Minibinder variants against heterodisulfide reductase subunit A-like protein

Target, a bacterial heterodisulfide reductase subunit A-like protein: MEIKVLLCNCKGLCDSFKDSDMNKLPFEVESDLDVKYTVLSPQLCGQGGNAILEEAMKAAKPDSYLLVGACAPKAQEKLFKKLIRATGFNEKHFIPVDIRGTDNAGILDRLRGSVEGVLKQAEAEPSPAT

Starting binder: GLRAYRAFFERHFRNAENLIEELKTSKRETAIRLREESENIVFNMWDLSIDALGRRGSPDARRLARYLRRRADEVKRRFRAAIARALA

Here is the predicted structure of the unmutated complex.
Amino acid sequence: MEIKVLLCNCKGLCDSFKDSDMNKLPFEVESDLDVKYTVLSPQLCGQGGNAILEEAMKAAKPDSYLLVGACAPKAQEKLFKKLIRATGFNEKHFIPVDIRGTDNAGILDRLRGSVEGVLKQAEAEPSPAT
Amino acid sequence: GLRAYRAFFERHFRNAENLIEELKTSKRETAIRLREESENIVFNMWDLSIDALGRRGSPDARRLARYLRRRADEVKRRFRAAIARALA
């Protein structure tokens, strides 16, 4: 089982990130959370961000989870639903996290909670053959 | 302590190596984005953290900082080589 973290950096377009330091966040995530890697990208909903998401989804194993820190989970589901279908990625393993409206400590708390949720979800799921 | 500090960095290096492996099959657009994120953000944070460790002044901290600098430089070189191949 592995968790890959993708973070959206919309600071230049959204006041919701004014209290956060996105340049420090990937370092803090990898220091605090046992994840496979963390990638920060400008605007995951944009062309370049979609390319990163697509390749992470295509590289996914059956036990891979994508933890996506960006806007509201419902918005993320709508924005990325077509990409999830096109790549065949398991939508149950797409874990949207709202990282807006708080500081780095708050973002880390939300991401930590989501990692804990993934660990419980993975325990409840049948183990894929490897 | 210093053991915890080393363990955090070994995780950072392992995660970077996981990214290097994925770069072997990455498209050009993705490689450009990963290069920018790593060179402008991640590698800078590595350098700042290792420099801060070296400034602690103890012989053990300075020795660890030199070791981590060598490891970081090795990982950066491998990352840059993977990027160059993806952009070729």

All structures and binding effects here are model predictions, and experiments might show something different.

What happens when the starting binder takes Lys27 to Arg in its loop and Ser49 to Trp in its second helix?

Result: The variant ranks lower than the start. Lys27 had a backbone hydrogen bond to target Glu55, and Ser49 rested against target Phe27. The edited binder cannot be placed reliably, so there are no new contacts to compare and neither edit can be singled out.

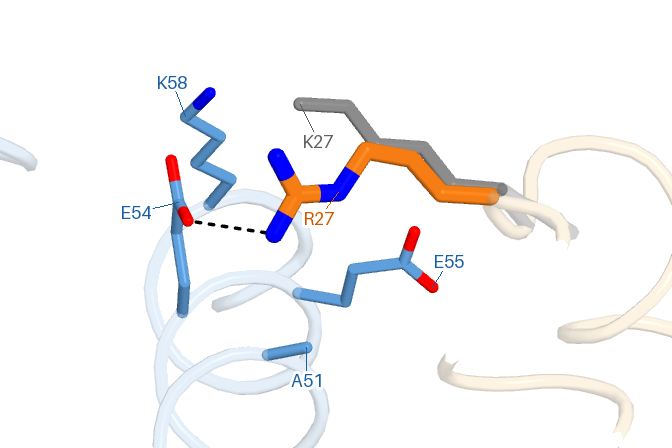
Lys27 to Arg near target Ala51, Glu54, Glu55 and Lys58, with the old side chain gray, the new one orange and target residues blue. Dashes in these pictures mark polar contacts in a single prediction; only those that persist from model to model count as bonds in the text.

How does Val42 to Lys, in the second helix, compare with the start?

Result: It ranks far higher and becomes the current lead. Valine made no lasting contact, whereas lysine lies against target Pro26 and Glu30, forms a salt bridge with Glu30 and hydrogen bonds to the backbone of target Thr38. Its length and positive tip probably suit this acidic spot. The binder also shifts, and its Arg28 gains a salt bridge with target Glu54.

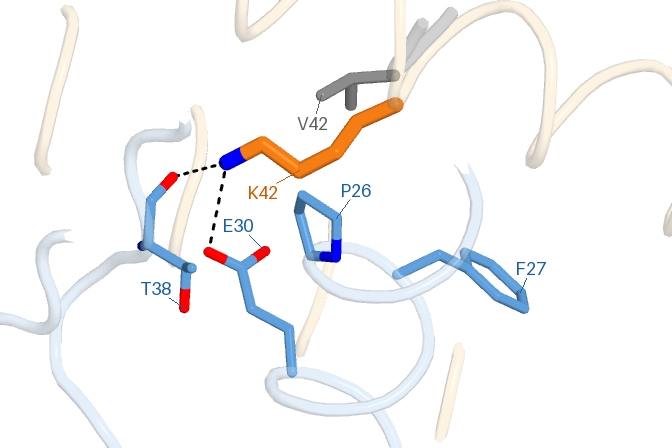
Val42 to Lys beside target Pro26, Phe27, Glu30 and Thr38.

With Lys42 in place, what does Ala31 to Lys do in the same helix?

Result: This step ranks far lower than the current lead. Alanine sat against target Ala51 and Ile52, while lysine finds no steady partner, and the binder's Arg28 loses its salt bridge. A long, charged side chain seems a poor match for this nonpolar patch.

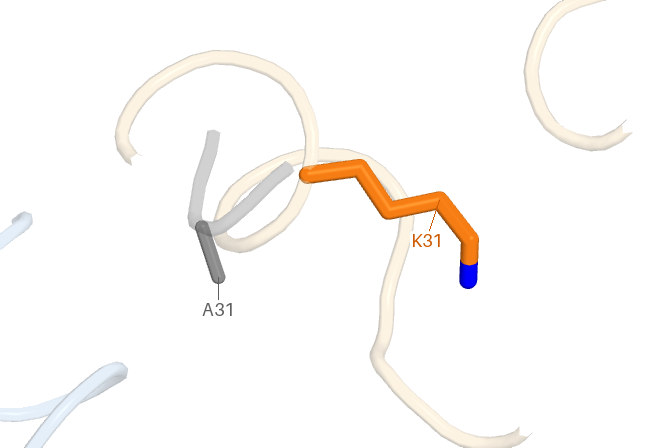
Ala31 to Lys, with the old binder overlaid on the new pose and no target residue near enough to draw.

What follows from Asn18 to Leu in the first helix, together with Ser26 to Asn in the loop?

Result: The pair ranks far lower. Asn18 hydrogen bonded to the backbone of target Lys36, and Ser26 to target Glu55; the variant has no dependable modelled position. Leucine's side chain cannot hydrogen bond, which may matter, but the edits are not tested separately.

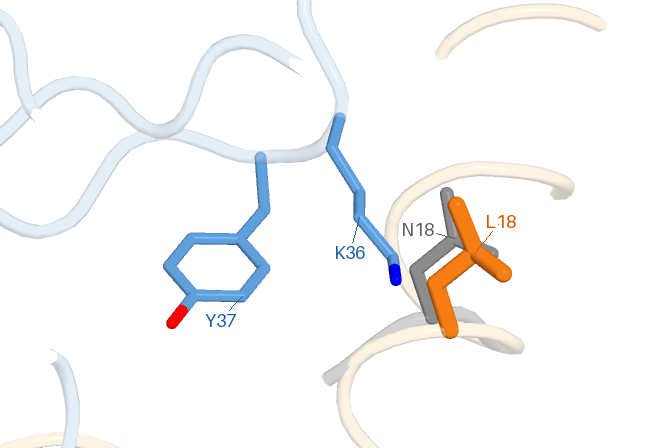
Asn18 to Leu near target Lys36 and Tyr37, with the variant overlaid on the earlier pose.

How does the binder fare with Arg11 to Met and Arg14 to Gly, both in the first helix?

Result: It ranks far lower. Arg11 hydrogen bonded to the backbone of target Glu30 and Ser31, while methionine only leans on Ser31. Glycine gives up Arg14's salt bridge to target Asp34 and its hydrogen bond to the backbone of target Val35, and the binder shifts. Besides removing contacts, glycine may loosen the helix.

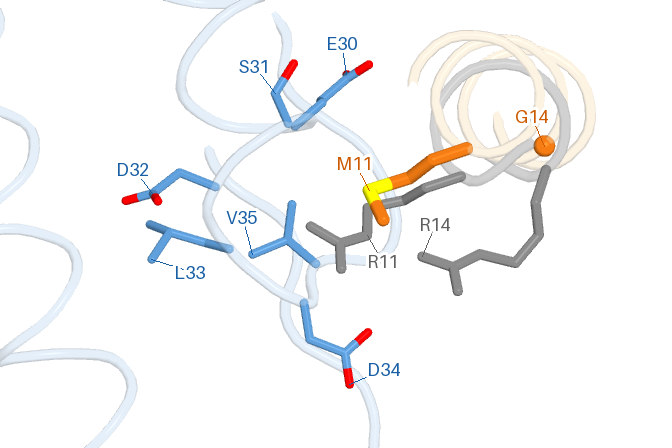
Arg11 to Met and Arg14 to Gly alongside target residues Glu30 through Val35.

What about Phe9 to Leu in the first helix, with Ala31 to Leu in the second?

Result: This combination ranks lower. Phe9 only grazed target Phe27, and Leu9 has no consistent contact. Leu31 keeps target Ala51 and Ile52 and adds Glu55, but the binder's loop loses Lys27's hydrogen bond to that glutamate. Extra bulk at position 31 may displace the loop, though either edit could contribute.

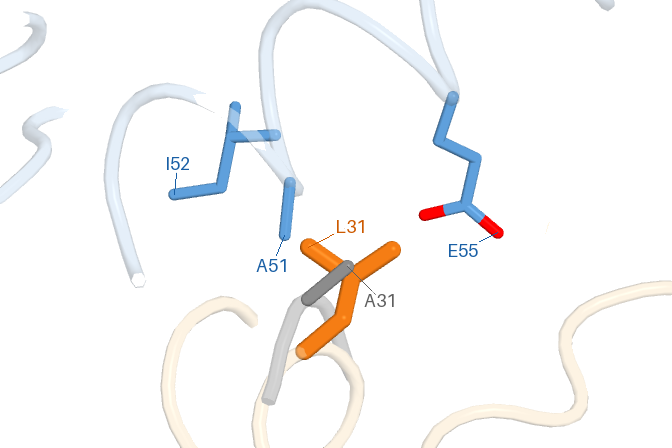
Ala31 to Leu beside target Ala51, Ile52 and Glu55.

Where does Glu22 to Gln, in the first helix, place the design?

Result: It ranks lower than the current lead. Glutamate formed a salt bridge with target Lys4 and a hydrogen bond with target Tyr37, both of which neutral glutamine merely brushes. The binder's Arg28 also loses contacts with target Ala51, Glu54 and Glu55, so the cost may lie in the loop.

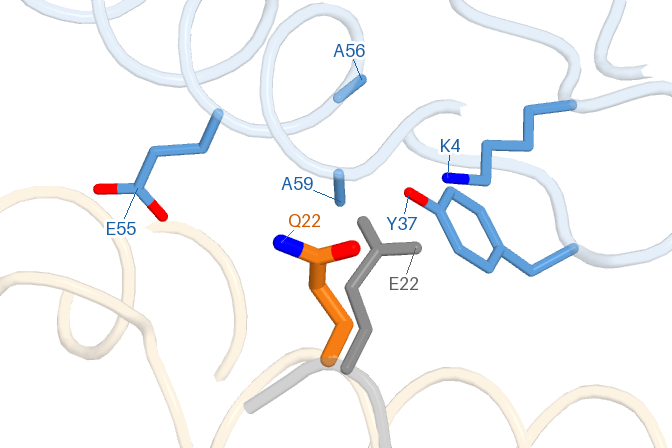
Glu22 to Gln among target Lys4, Tyr37, Glu55, Ala56 and Ala59.

What comes of Leu19 to Val in the first helix and Leu34 to Ile in the second?

Result: The design ranks higher, and both edits join Lys42 in the current lead. Val19 touches target Tyr37 as leucine did. Ile34 retains target Pro42, Gly48 and Ile52 and adds Ser41, while the binder's Arg35 gains a hydrogen bond to target Tyr37. The altered branching may fit this surface more closely, but neither edit earns the credit alone.

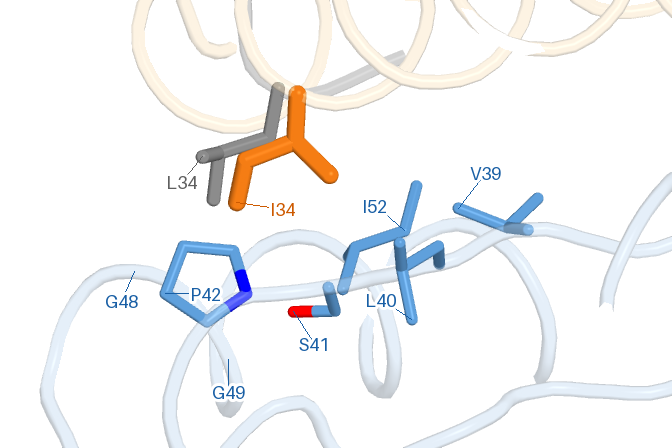
Leu34 to Ile near target Ser41, Pro42, Gly48 and Ile52.

What is the effect of Met45 to Ala in the second helix?

Result: The ranking is about the same, and the current lead keeps methionine. That residue spans target Lys24 and Phe27, while alanine reaches only Phe27, suggesting that the Lys24 contact adds little.

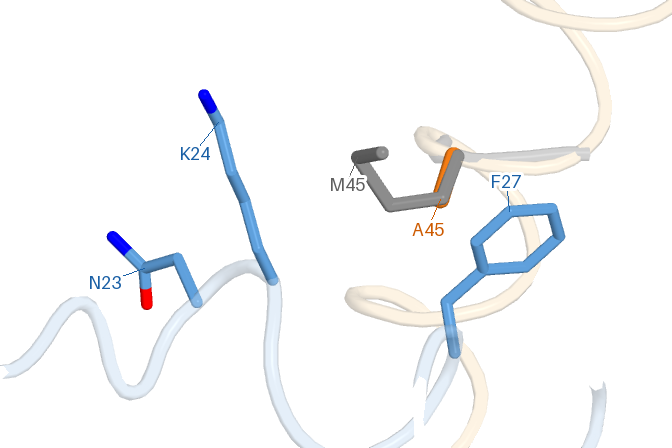
Met45 to Ala beside target Asn23, Lys24 and Phe27.

Back in the first helix, how does Glu22 to Ala compare?

Result: It ranks roughly level and is not carried forward. Alanine loses the salt bridge to target Lys4 and only skims target Tyr37, so glutamate's bonds appear dispensable here. Unlike in the glutamine variant, made from an earlier lead, the binder's Arg28 keeps its salt bridge, which may explain the difference.

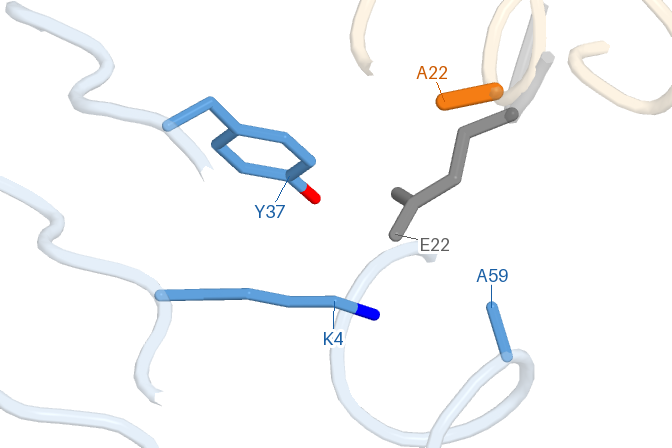
Glu22 to Ala near target Lys4, Tyr37 and Ala59.

What happens with Ser26 to Val and Lys27 to Arg, neighbours in the loop?

Result: The rank hardly moves, and the current lead stands. Valine replaces serine's hydrogen bond to target Glu55 with simple packing. Position 27 still bonds to that glutamate through its backbone, which arginine offers as readily as lysine.

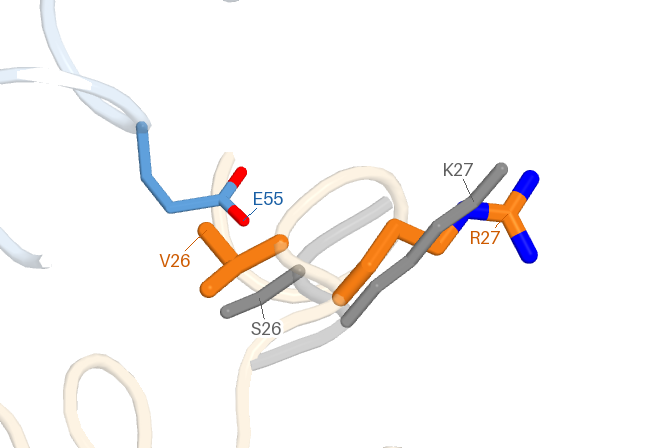
Ser26 to Val and Lys27 to Arg beside target Glu55.

How do Ala31 to Phe and Lys42 to Ile, both in the second helix, affect the design?

Result: Together they rank lower. Phe31 touches target Ile52 and Glu55 but no longer Ala51. Ile42 keeps only target Pro26, since its nonpolar side chain cannot replace lysine's bonds to target Glu30 and Thr38. This fits the earlier gain from Lys42, though the bulky ring may share the blame.

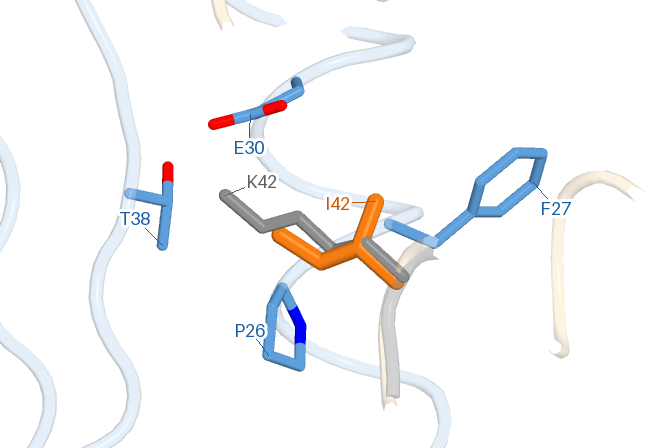
Lys42 to Ile near target Pro26, Phe27, Glu30 and Thr38.

What does Ser38 to Val do, partway along the second helix?

Result: The variant ranks far lower. Serine nestled against target Val39 and Leu40 and hydrogen bonded to the Leu40 backbone; valine holds no steady contact. The binder's Asn15 also loses its bond to target Val35. A small side chain with a hydroxyl probably suits this close approach to the target's strand.

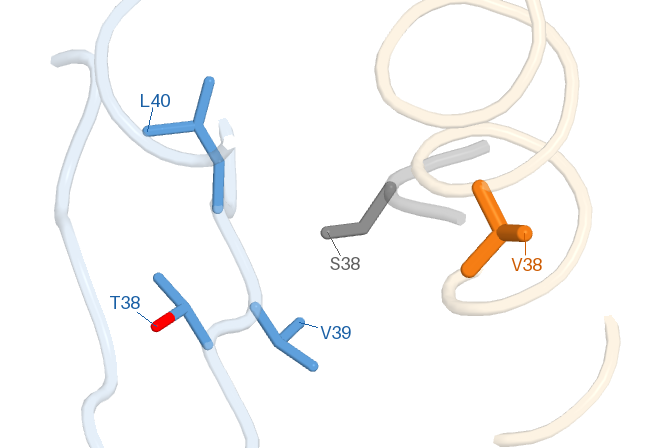
Ser38 to Val beside target Thr38, Val39 and Leu40.

Further along that helix, what follows from Trp46 to Glu?

Result: This step also ranks far lower. Tryptophan lay against target Phe27, and with glutamate no trustworthy arrangement of the complex emerges. A charged group is likely a poor substitute for a broad aromatic ring next to phenylalanine.

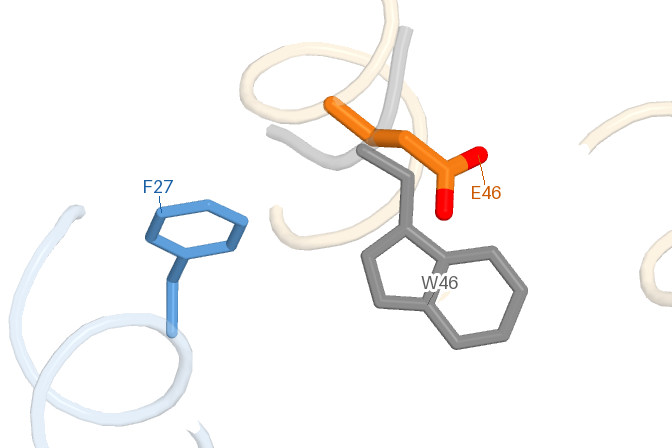
Trp46 to Glu near target Phe27.

Where do Arg28 to Asn in the loop and Arg35 to His in the second helix leave the binder?

Result: It ranks about even with the current lead, which is retained. Asn28 loses the salt bridge to target Glu54 and scarcely reaches Ala51 and Glu55. His35 keeps target Ile52 and rests against Tyr37 instead of hydrogen bonding to it. Arg28's contacts thus seem optional, and their loss in earlier steps may have been only a sign of altered seating.

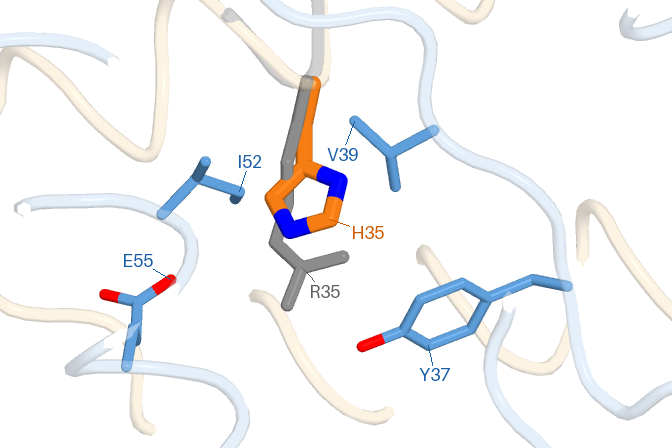
Arg35 to His among target Tyr37, Val39, Ile52 and Glu55.

How does the design respond to Arg11 to Val and Arg14 to His in the first helix?

Result: Its rank is essentially unchanged, and neither edit is kept. Val11 loses the hydrogen bonds to the backbone of target Glu30 and Ser31, and His14 loses the salt bridge to target Asp34. The earlier fall with methionine and glycine therefore probably reflects the incoming residues more than the missing arginines.

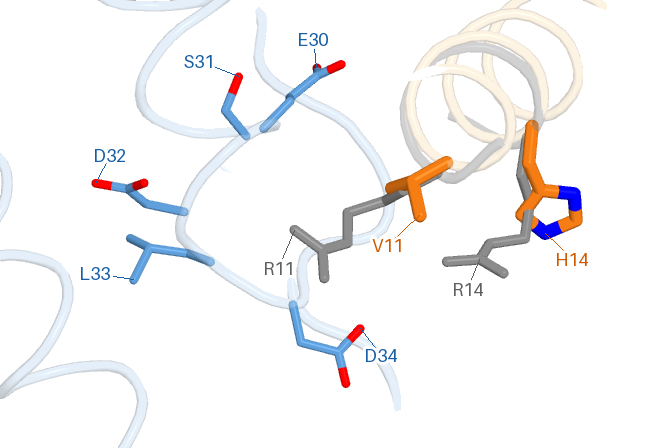
Arg11 to Val and Arg14 to His alongside target residues Glu30 through Asp34.

The best design overall carries Leu19 to Val, Leu34 to Ile and Val42 to Lys, and ranks far higher than the start, with a confidently predicted interface: GLRAYRAFFERHFRNAENVIEELKTSKRETAIRIREESENIKFNMWDLSIDALGRRGSPDARRLARYLRRRADEVKRRFRAAIARALA

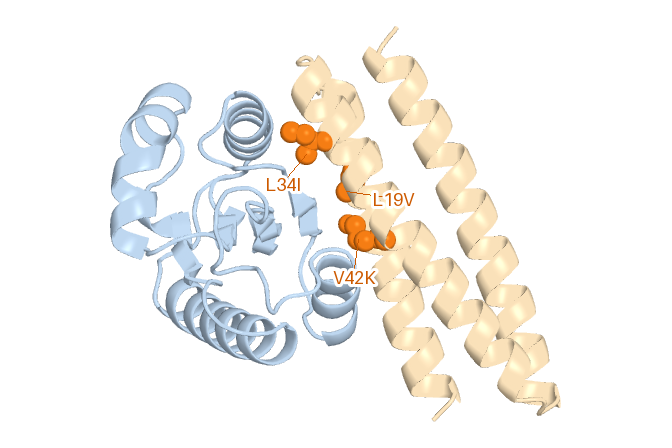
The final complex, with the target pale blue, the binder pale orange and side chains that differ from the start as orange spheres.

The predictions favor a binder anchored by its second helix: a long, positive Lys42 for target Glu30, a small, polar Ser38 for the backbone of target Leu40, and an aromatic Trp46 for target Phe27. They also favor compact Ala31 against target Ala51 and Ile52, and the branched, nonpolar pair Val19 and Ile34. Binder positions 11, 14, 22, 26, 27, 28, 35 and 45 accept at least some substitutions. The edits to avoid are lysine at 31, valine at 38, glutamate at 46 and glutamine at 22. Paired edits suggest, less firmly, avoiding bulk at 31 or 49, glycine at 14 and loss of Asn18's hydrogen bond.